# Nanobody substitutions against a Pseudonocardia PASTA domain-containing protein

The target was a PASTA domain-containing protein from Pseudonocardia, possibly just one domain of it.

Target sequence: MPRRRIALALLAVAGIAGCASSGPTWTMPDVVGQNLQAAQDAVQQPTGFEVRVTTRDLSGADRTQVEDVEWRVCTQTPEPGAEITRESMVDLGVVRQAEDC

Starting nanobody, numbered sequentially along the chain: QVQLVESGGGLVQAGGSLRLSCAASGFISSSSLMGWYRQAPGKEREFVAAIWRSTDRTYYADSVKGRFTISRDNAKNTVYLQMNSLKPEDTAVYYCAVLEFDGYGQSLKKVYWGQGTQVTVSS

Predicted starting complex, target first:
Amino acid sequence: MPRRRIALALLAVAGIAGCASSGPTWTMPDVVGQNLQAAQDAVQQPTGFEVRVTTRDLSGADRTQVEDVEWRVCTQTPEPGAEITRESMVDLGVVRQAEDC
Amino acid sequence: QVQLVESGGGLVQAGGSLRLSCAASGFISSSSLMGWYRQAPGKEREFVAAIWRSTDRTYYADSVKGRFTISRDNAKNTVYLQMNSLKPEDTAVYYCAVLEFDGYGQSLKKVYWGQGTQVTVSS
């Protein structure tokens, strides 16, 4: 009888442990159309500020958003319902309240 | 360099109250967020509460809303956490944090952590 030594050690799946992004996950809210303050709060409140949020002036003028309530969100990445983690980067494209998206 | 020292932890009976304090030393910009996180043994750190240094806007984890109140005294560079109606599930090491941003609504630059203070809620 041939003894079959199956490579049991090769099936230890130790690589699965290396894929573990263990940590909290959250769901990206729908923030398009909100002012920037409300949009940032919608992301940061549930995540405890553990998810990075950046903003981008869609006019291309690179204006700084000093008063968040004076800016409106036109685009978001990731889309509503997407999973986000500590490693995610949320990007909000913004214009001033009076400007068109 | 910012250093944070927590105090006010201890052992308390369920339904009781504790008040945590966190004194910061060093420069803290007006656009910083000061807050509290906690970690129970074998669990991930979780957010508890935060307050902006320059405004009265506050944030609370759902698990503590209505029971915990965050406040600050900017003249003393101190943030407080009033914890009422404590439950065994609130047992954790509580860490003070200061989150520095590049400016209001800008990218997070740095996080400073305190050493932690133990809170134990017995049933």
């Amino acid at each position: 009888m041939p003894r079959r030594r199956i490579a049991l050690a090769l099936l230890a799946v130790a690589g699965i442990a290396g894929c573990a992004s263990s940590g909290p996950t959250w769901t990206m809210p729908d923030v398009v159309g909100q002012n920037l303050q409300a949009a940032q709060d919608a992301v940061q409140q549930p995540t405890g500020f553990e998810v990075r949020v950046t903003t981008r002036d869609l006019s291309g003028a690179d204006r700084t958003q000093v008063e968040d309530v004076e800016w409106r969100v036109c685009t978001q990445t990731p889309e509503p319902g997407a999973e986000i983690t500590r490693e995610s980067m949320v990007d909000l494209g913004v214009v001033r309240q009076a400007e068109d998206c | 360099q910012v250093q944070l020292v927590e105090s006010g932890g201890g052992l308390v009976q369920a339904g009781g109250s504790l008040r945590l304090s966190c004194a910061a030393s060093g420069f803290i910009s007006s656009s910083s967020l000061m807050g509290w996180y906690r970690q129970a043994p074998g669990k991930e750190r979780e957010f508890v509460a935060a307050i902006w240094r320059s405004t009265d806007r506050t944030y609370y984890a759902d698990s503590v809303k209505g029971r915990f109140t965050i406040s600050r005294d900017n003249a003393k560079n101190t943030v407080y956490l009033q914890m009422n109606s404590l439950k065994p599930e609130d047992t954790a090491v509580y860490y003070c944090a200061v989150l520095e941003f590049d400016g209001y609504g800008q990218s997070l630059k740095k996080v400073y952590w305190g050493q932690g203070t133990q809170v134990t809620v017995s049933s």

All structures and binding changes here were computed by a structure prediction model, and none was measured.

1. The first candidate carried Y59→N in CDR2. The binder's Y59 hydrogen-bonded to the target's D41 and lay against D41, Q45 and F49. Applied to the starting design, the substitution yielded a looser predicted binder, and the starting design remained the working design. The model could not place the variant reliably. Asparagine can form hydrogen bonds, but it probably lacked the reach and broad ring needed to span these residues.

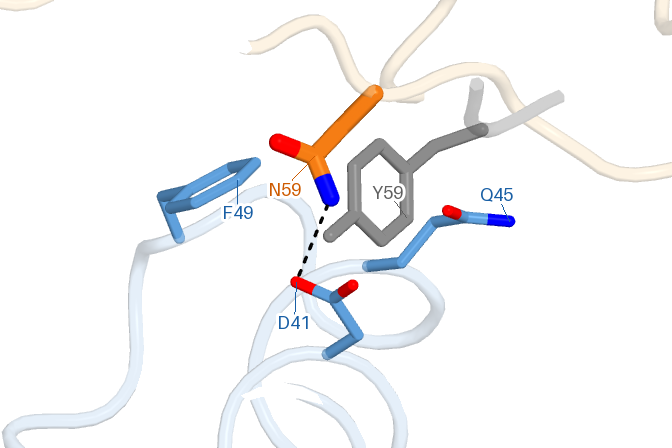
Y59→N beside the target's D41, Q45 and F49, with the old side chain in gray, the new one in orange and target residues in blue. These views use one predicted model apiece and draw its polar contacts as dashes; only those that persist from model to model count as bonds in the text.

2. L99→A and Y104→R were combined in CDR3, where L99 grazed the target's F49 and Y104 grazed its V66 and D68. Introducing the pair was predicted to lower binding sharply, and it was set aside. No dependable complex emerged. Shrinking a leucine or swapping a ring for a charge could each have removed useful nonpolar surface, but their effects could not be separated.

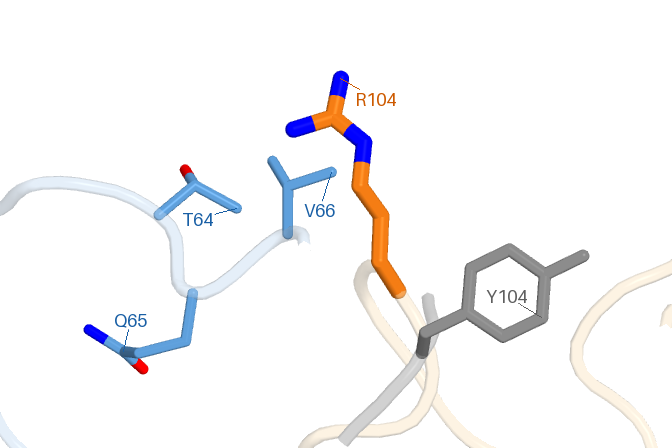
Y104→R with the target's T64, Q65 and V66.

3. Q106→R changed a CDR3 residue that only brushed the target's Q65. The variant showed far better predicted binding and became the working design. R106 formed a salt bridge with the target's D68, hydrogen-bonded to Q40 and the backbone of Q65, and rested against Q40, V53 and T55. Its own backbone also bonded to that of V53, on a target strand. Arginine probably suited this site because its long stem can cover surface while its charged tip reaches an acid and other hydrogen-bond acceptors. Elsewhere, the binder's F101 settled against the target's F49, and the binder's R57 traded a salt bridge with the target's D41 for a hydrogen bond to Q37.

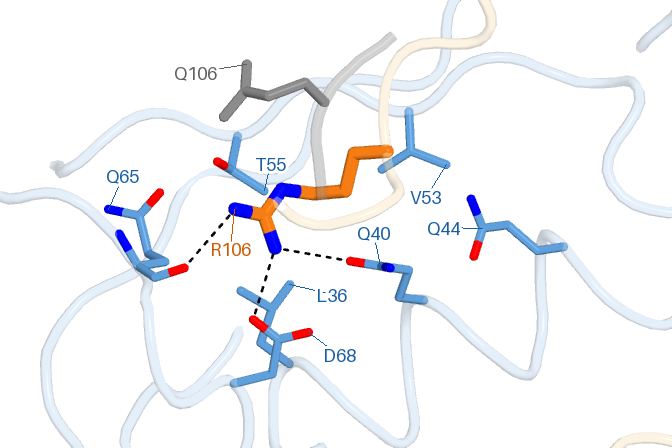
Q106→R among the target's L36, Q40, Q44, V53, T55, Q65 and D68, with the old binder laid onto the new pose.

4. This candidate paired Y59→E with G105→Q. Y59 lay across the target's D41, Q45 and F49, while the backbone of G105, in CDR3, hydrogen-bonded to the target's helical Q40 and Q44. When binding was assessed, the variant was predicted to bind less strongly than the working design, and it was dropped. E59 still met F49 and hydrogen-bonded to Q45 but lost D41, while Q105 kept only the bond to Q40. An acid near D41 may have been repelled, or a side chain at 105 may have hindered the loop's approach to the helix.

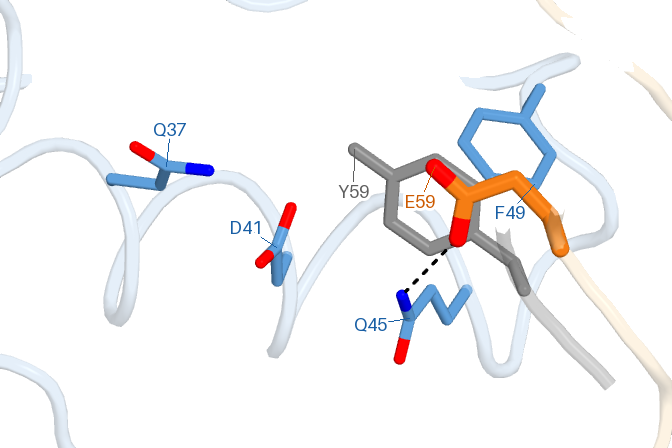
Y59→E with the target's Q37, D41, Q45 and F49.

5. L33→P in CDR1 came with F101→H in CDR3. Both original residues leaned on the target's F49. Carrying these substitutions, the binder was expected to be much weaker than the working design, which stayed in place. Its position on the target was uncertain. Proline can distort a backbone and histidine is more polar than phenylalanine, so either might have spoiled the nonpolar surroundings of F49.

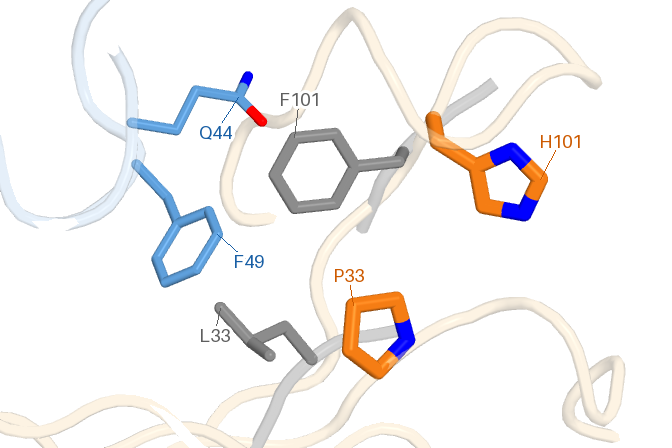
L33→P and F101→H with the target's Q44 and F49.

6. Y104→P was tried alone. In the working design, this CDR3 tyrosine rested on the target's loop residues T64 and V66. The substitution yielded a looser predicted binder and was not kept. P104 made no consistent contact, and the neighboring G105 lost its backbone bond to the target's Q44. The likely costs were the missing ring and the constraint that proline put on the loop.

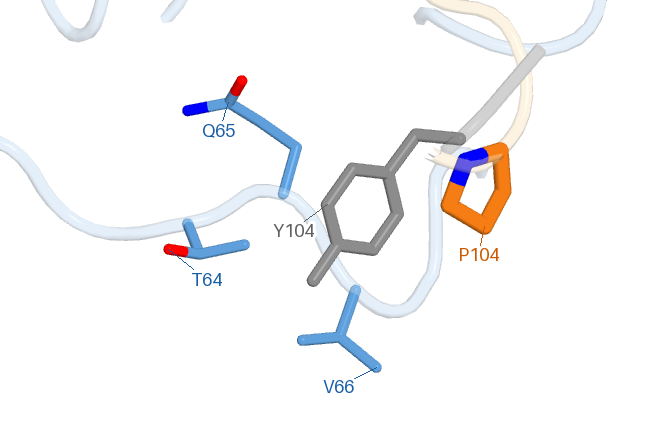
Y104→P with the target's T64, Q65 and V66.

7. L108→F altered a CDR3 residue whose backbone hydrogen-bonded to the target's R52. Introducing it lowered predicted binding, so the working design kept leucine. F108 only skimmed the target's F49, the bond to R52 disappeared, and the binder's framework Y37 no longer pressed against the target's G48. The bulkier ring may have shifted the loop without finding a snug place of its own.

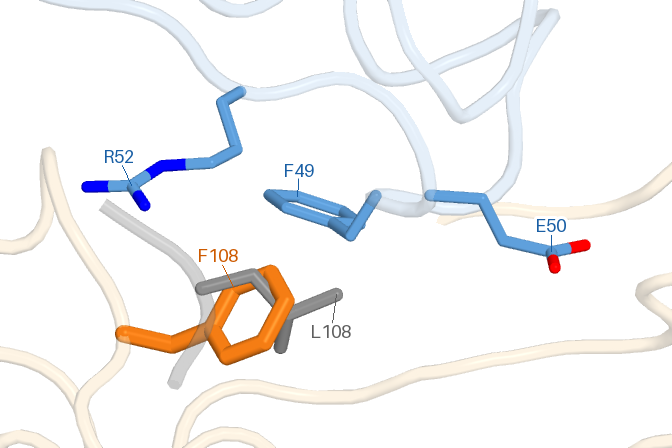
L108→F with the target's F49, E50 and R52.

8. Y59→T was joined by R106→N. Y59 contacted the target's D41, Q45 and F49, and R106 linked its Q40, V53, T55, Q65 and D68. The variant showed far poorer predicted binding and was discarded. T59 still touched Q45 and F49 but lost the hydrogen bond to D41, and N106 made only glancing contacts, with no salt bridge. Both replacements were probably too short, although this candidate could not show how much each mattered.

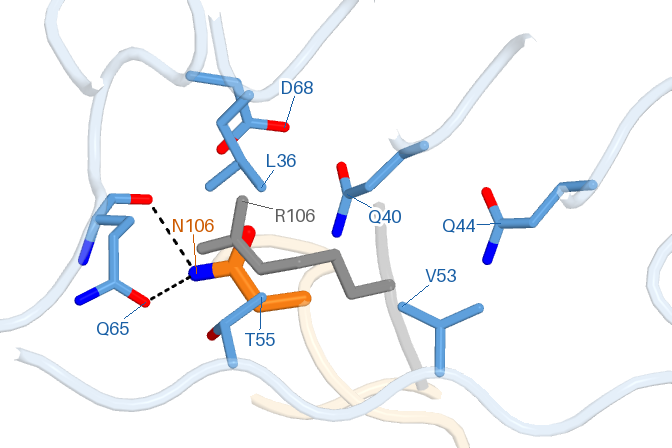
R106→N with the target's L36, Q40, Q44, V53, T55, Q65 and D68.

9. Y59→K and Y104→M replaced the tyrosine over the target's D41, Q45 and F49 and the one over its T64 and V66. The variant was predicted to bind much less strongly than the working design and went no further. The model found no trustworthy arrangement, so contacts could not explain the result. Lysine might in principle pair with D41, but both substitutions exchanged a flat, rigid ring for a flexible chain.

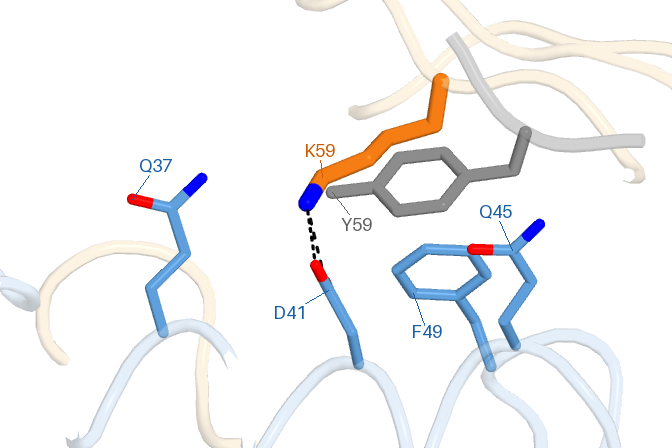
Y59→K with the target's Q37, D41, Q45 and F49.

10. R106→K exchanged one positive residue for another at the site bounded by the target's Q40, V53, T55, Q65 and D68. Carrying it, the binder was expected to be weaker than the working design, and arginine stayed. K106 preserved the salt bridge to D68, the bond to the Q65 backbone and the contact with T55, but lost Q40 and V53. The binder's G105 also lost its bonds to the target's Q40 and Q44. Charge alone therefore seemed insufficient, and arginine's broad tip, with more hydrogen-bond donors, probably helped hold the loop in place.

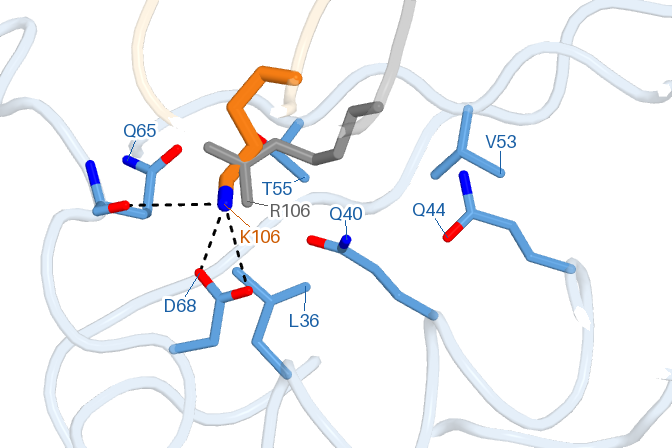
R106→K with the target's L36, Q40, Q44, V53, T55, Q65 and D68.

11. A50→Y changed a CDR2 residue in faint contact with the target's F49. Applied to the working design, it yielded a much looser predicted binder and was rejected. The variant could not be positioned with confidence. Since the binder's L33, F47, W52 and Y59 already surrounded F49, another large ring plausibly overfilled the space.

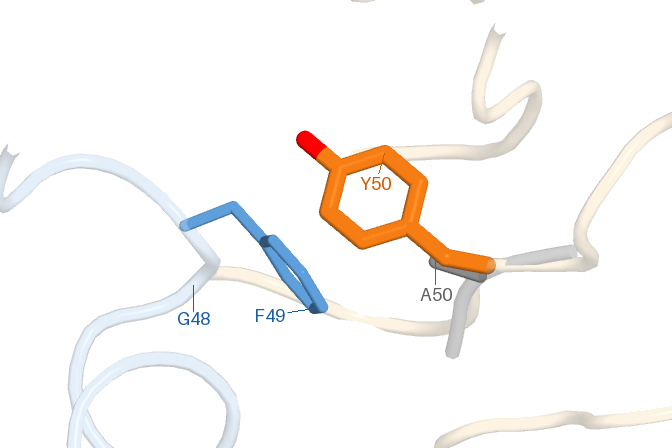
A50→Y with the target's G48 and F49.

12. L33→E and Y104→K were made together. L33 touched the target's F49, and Y104 touched its T64 and V66. Introducing both was predicted to lower binding greatly, and neither was carried forward. No reliable binding geometry was found. Each put a charge where a largely nonpolar side chain had met the target, and the cost of drawing either charge out of water could have contributed.

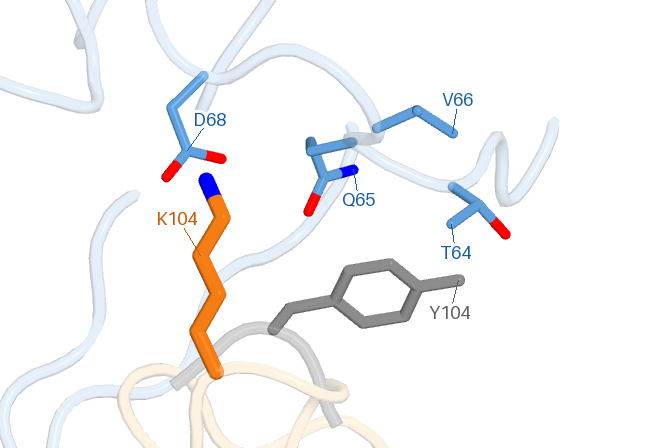
Y104→K with the target's T64, Q65, V66 and D68.

13. W52→F reduced the size of a CDR2 ring that lay against the target's F49. The variant showed poorer predicted binding, leaving the working design unchanged. F52 still reached F49, but the binder's framework F47 no longer did, and its G105 lost the bond to the target's Q44. The larger tryptophan may have seated F49 better among its neighbors, though the contacts at position 52 itself did not explain the difference.

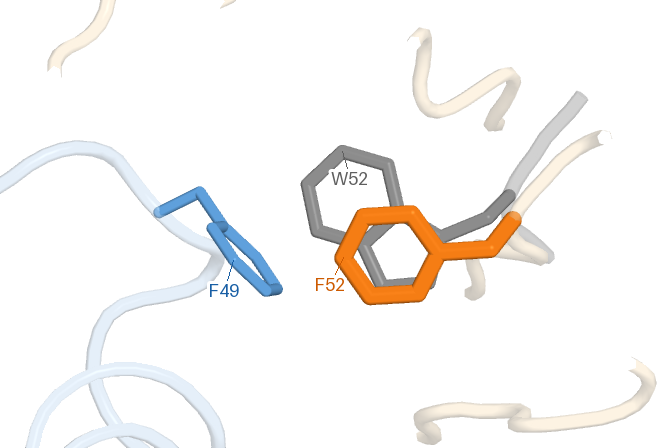
W52→F beside the target's F49.

14. R106→N was now tried by itself, replacing the arginine that tied together the target's Q40, V53, T55, Q65 and D68. The variant was predicted to bind less strongly than the working design and was not adopted. N106 kept only the hydrogen bond to the Q65 backbone, and G105 again lost its hold on the target's helix. Like the original glutamine, asparagine apparently lacked the length and charge for this site. The decline was smaller than in candidate 8, suggesting that Y59→T had added to the loss there.

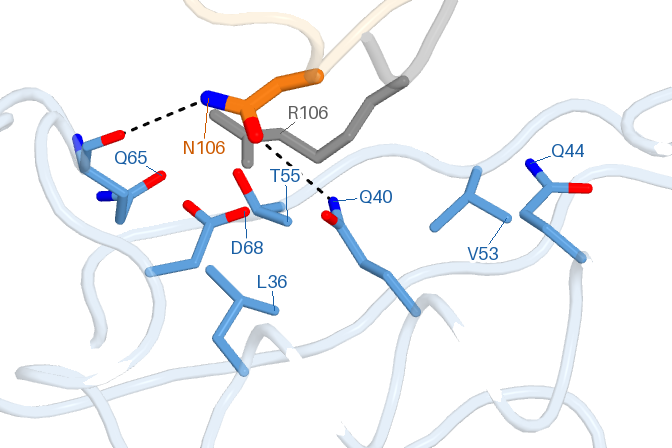
R106→N as a single substitution, with the target's L36, Q40, Q44, V53, T55, Q65 and D68.

15. Y59→R was paired with Y104→F, again changing the tyrosines that faced the target's D41, Q45 and F49 and its T64 and V66. Carrying both, the binder was expected to be far weaker than the working design, and it was set aside. F104 retained the tyrosine's contacts. R59 formed a salt bridge with D41 and touched F49 but lost Q45, while the binder's nearby R57 let go of the target's Q37. These shifts hinted at trouble around position 59, perhaps from adjacent positive charges, but Y104→F could not be cleared. A new salt bridge was evidently no guarantee of a better prediction.

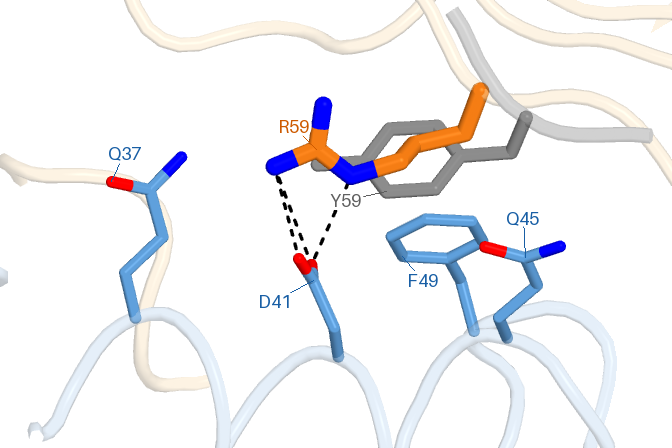
Y59→R with the target's Q37, D41, Q45 and F49.

16. L33→F was combined with G105→E. L33 lay against the target's F49, and the G105 backbone bonded to its Q40 and Q44. The pair yielded a much looser predicted binder and was dropped. The modelled complex was too uncertain to interpret. Phenylalanine might have crowded F49, or glutamate might have disturbed a stretch of loop that relied on glycine's small size and flexibility.

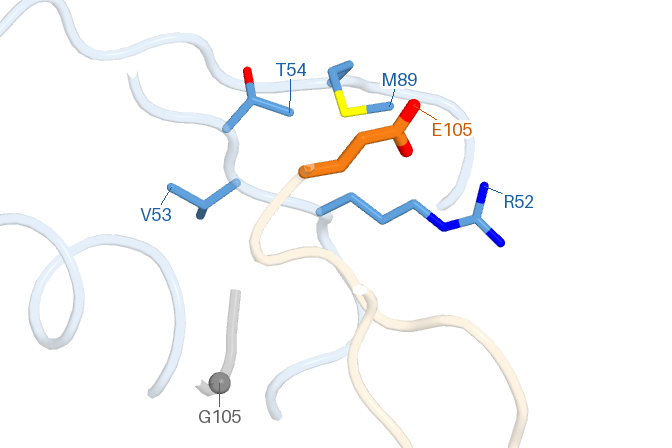
G105→E with the target's R52, V53, T54 and M89, the variant laid onto the working design's pose.

17. S107→R and V111→I both fell in CDR3. S107 lightly touched the target's V53, and V111 had no consistent contact. Introducing the pair raised predicted binding, and this candidate became the working design. R107 lay against the target's strand residue M89, while I111 just reached its E50. The binder's L108 also came against E50, giving up its backbone bond to the target's R52. R107 formed no salt bridge, so any benefit from it probably came from added contact surface, but neither substitution was tested alone.

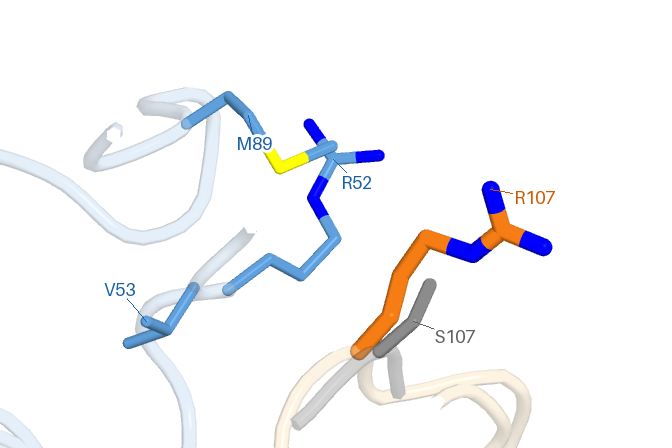
S107→R with the target's R52, V53 and M89.

The best design overall carried Q106→R, S107→R and V111→I. It was predicted to bind far better than the starting nanobody, with moderate confidence in the modelled interface.

Final sequence: QVQLVESGGGLVQAGGSLRLSCAASGFISSSSLMGWYRQAPGKEREFVAAIWRSTDRTYYADSVKGRFTISRDNAKNTVYLQMNSLKPEDTAVYYCAVLEFDGYGRRLKKIYWGQGTQVTVSS

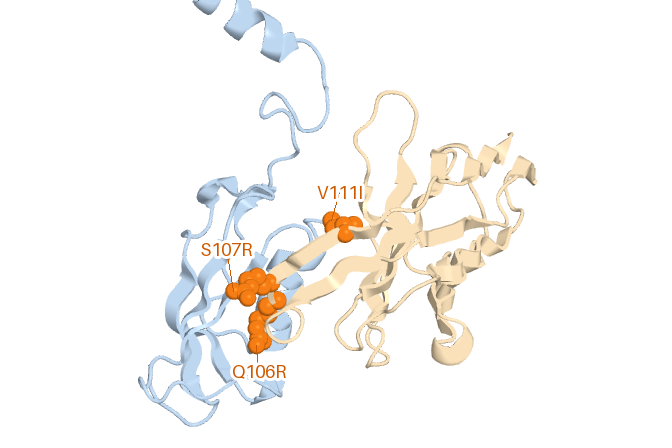
The whole final complex, with the target in pale blue, the binder in pale orange and the side chains that differ from the start as orange spheres.

Against this target, the predictions favored a close, largely nonpolar cradle for its F49, built from the binder's L33, F47, W52, Y59, L99 and F101, with a small alanine at 50. Tyrosine suited position 59, where it could cover F49 and Q45 while hydrogen-bonding to the target's D41. In CDR3, the clearest preference was for arginine at 106, reaching the target's D68, Q40, Q65 and the strand around V53. The favored loop also had tyrosine at 104 over the target's T64 and V66, glycine at 105 against its Q40 and Q44, and leucine at 108. Arginine at 107 and isoleucine at 111 were supported as a pair, extending contact toward the target's M89 and E50.

The predictions argued against lysine or shorter neutral residues at 106, a smaller ring at 52, added bulk at 50 or 108, proline at 104, and replacing Y59. Changes at 33, 99, 101 and 105 also fared poorly, though only in combinations, so those cautions were less certain.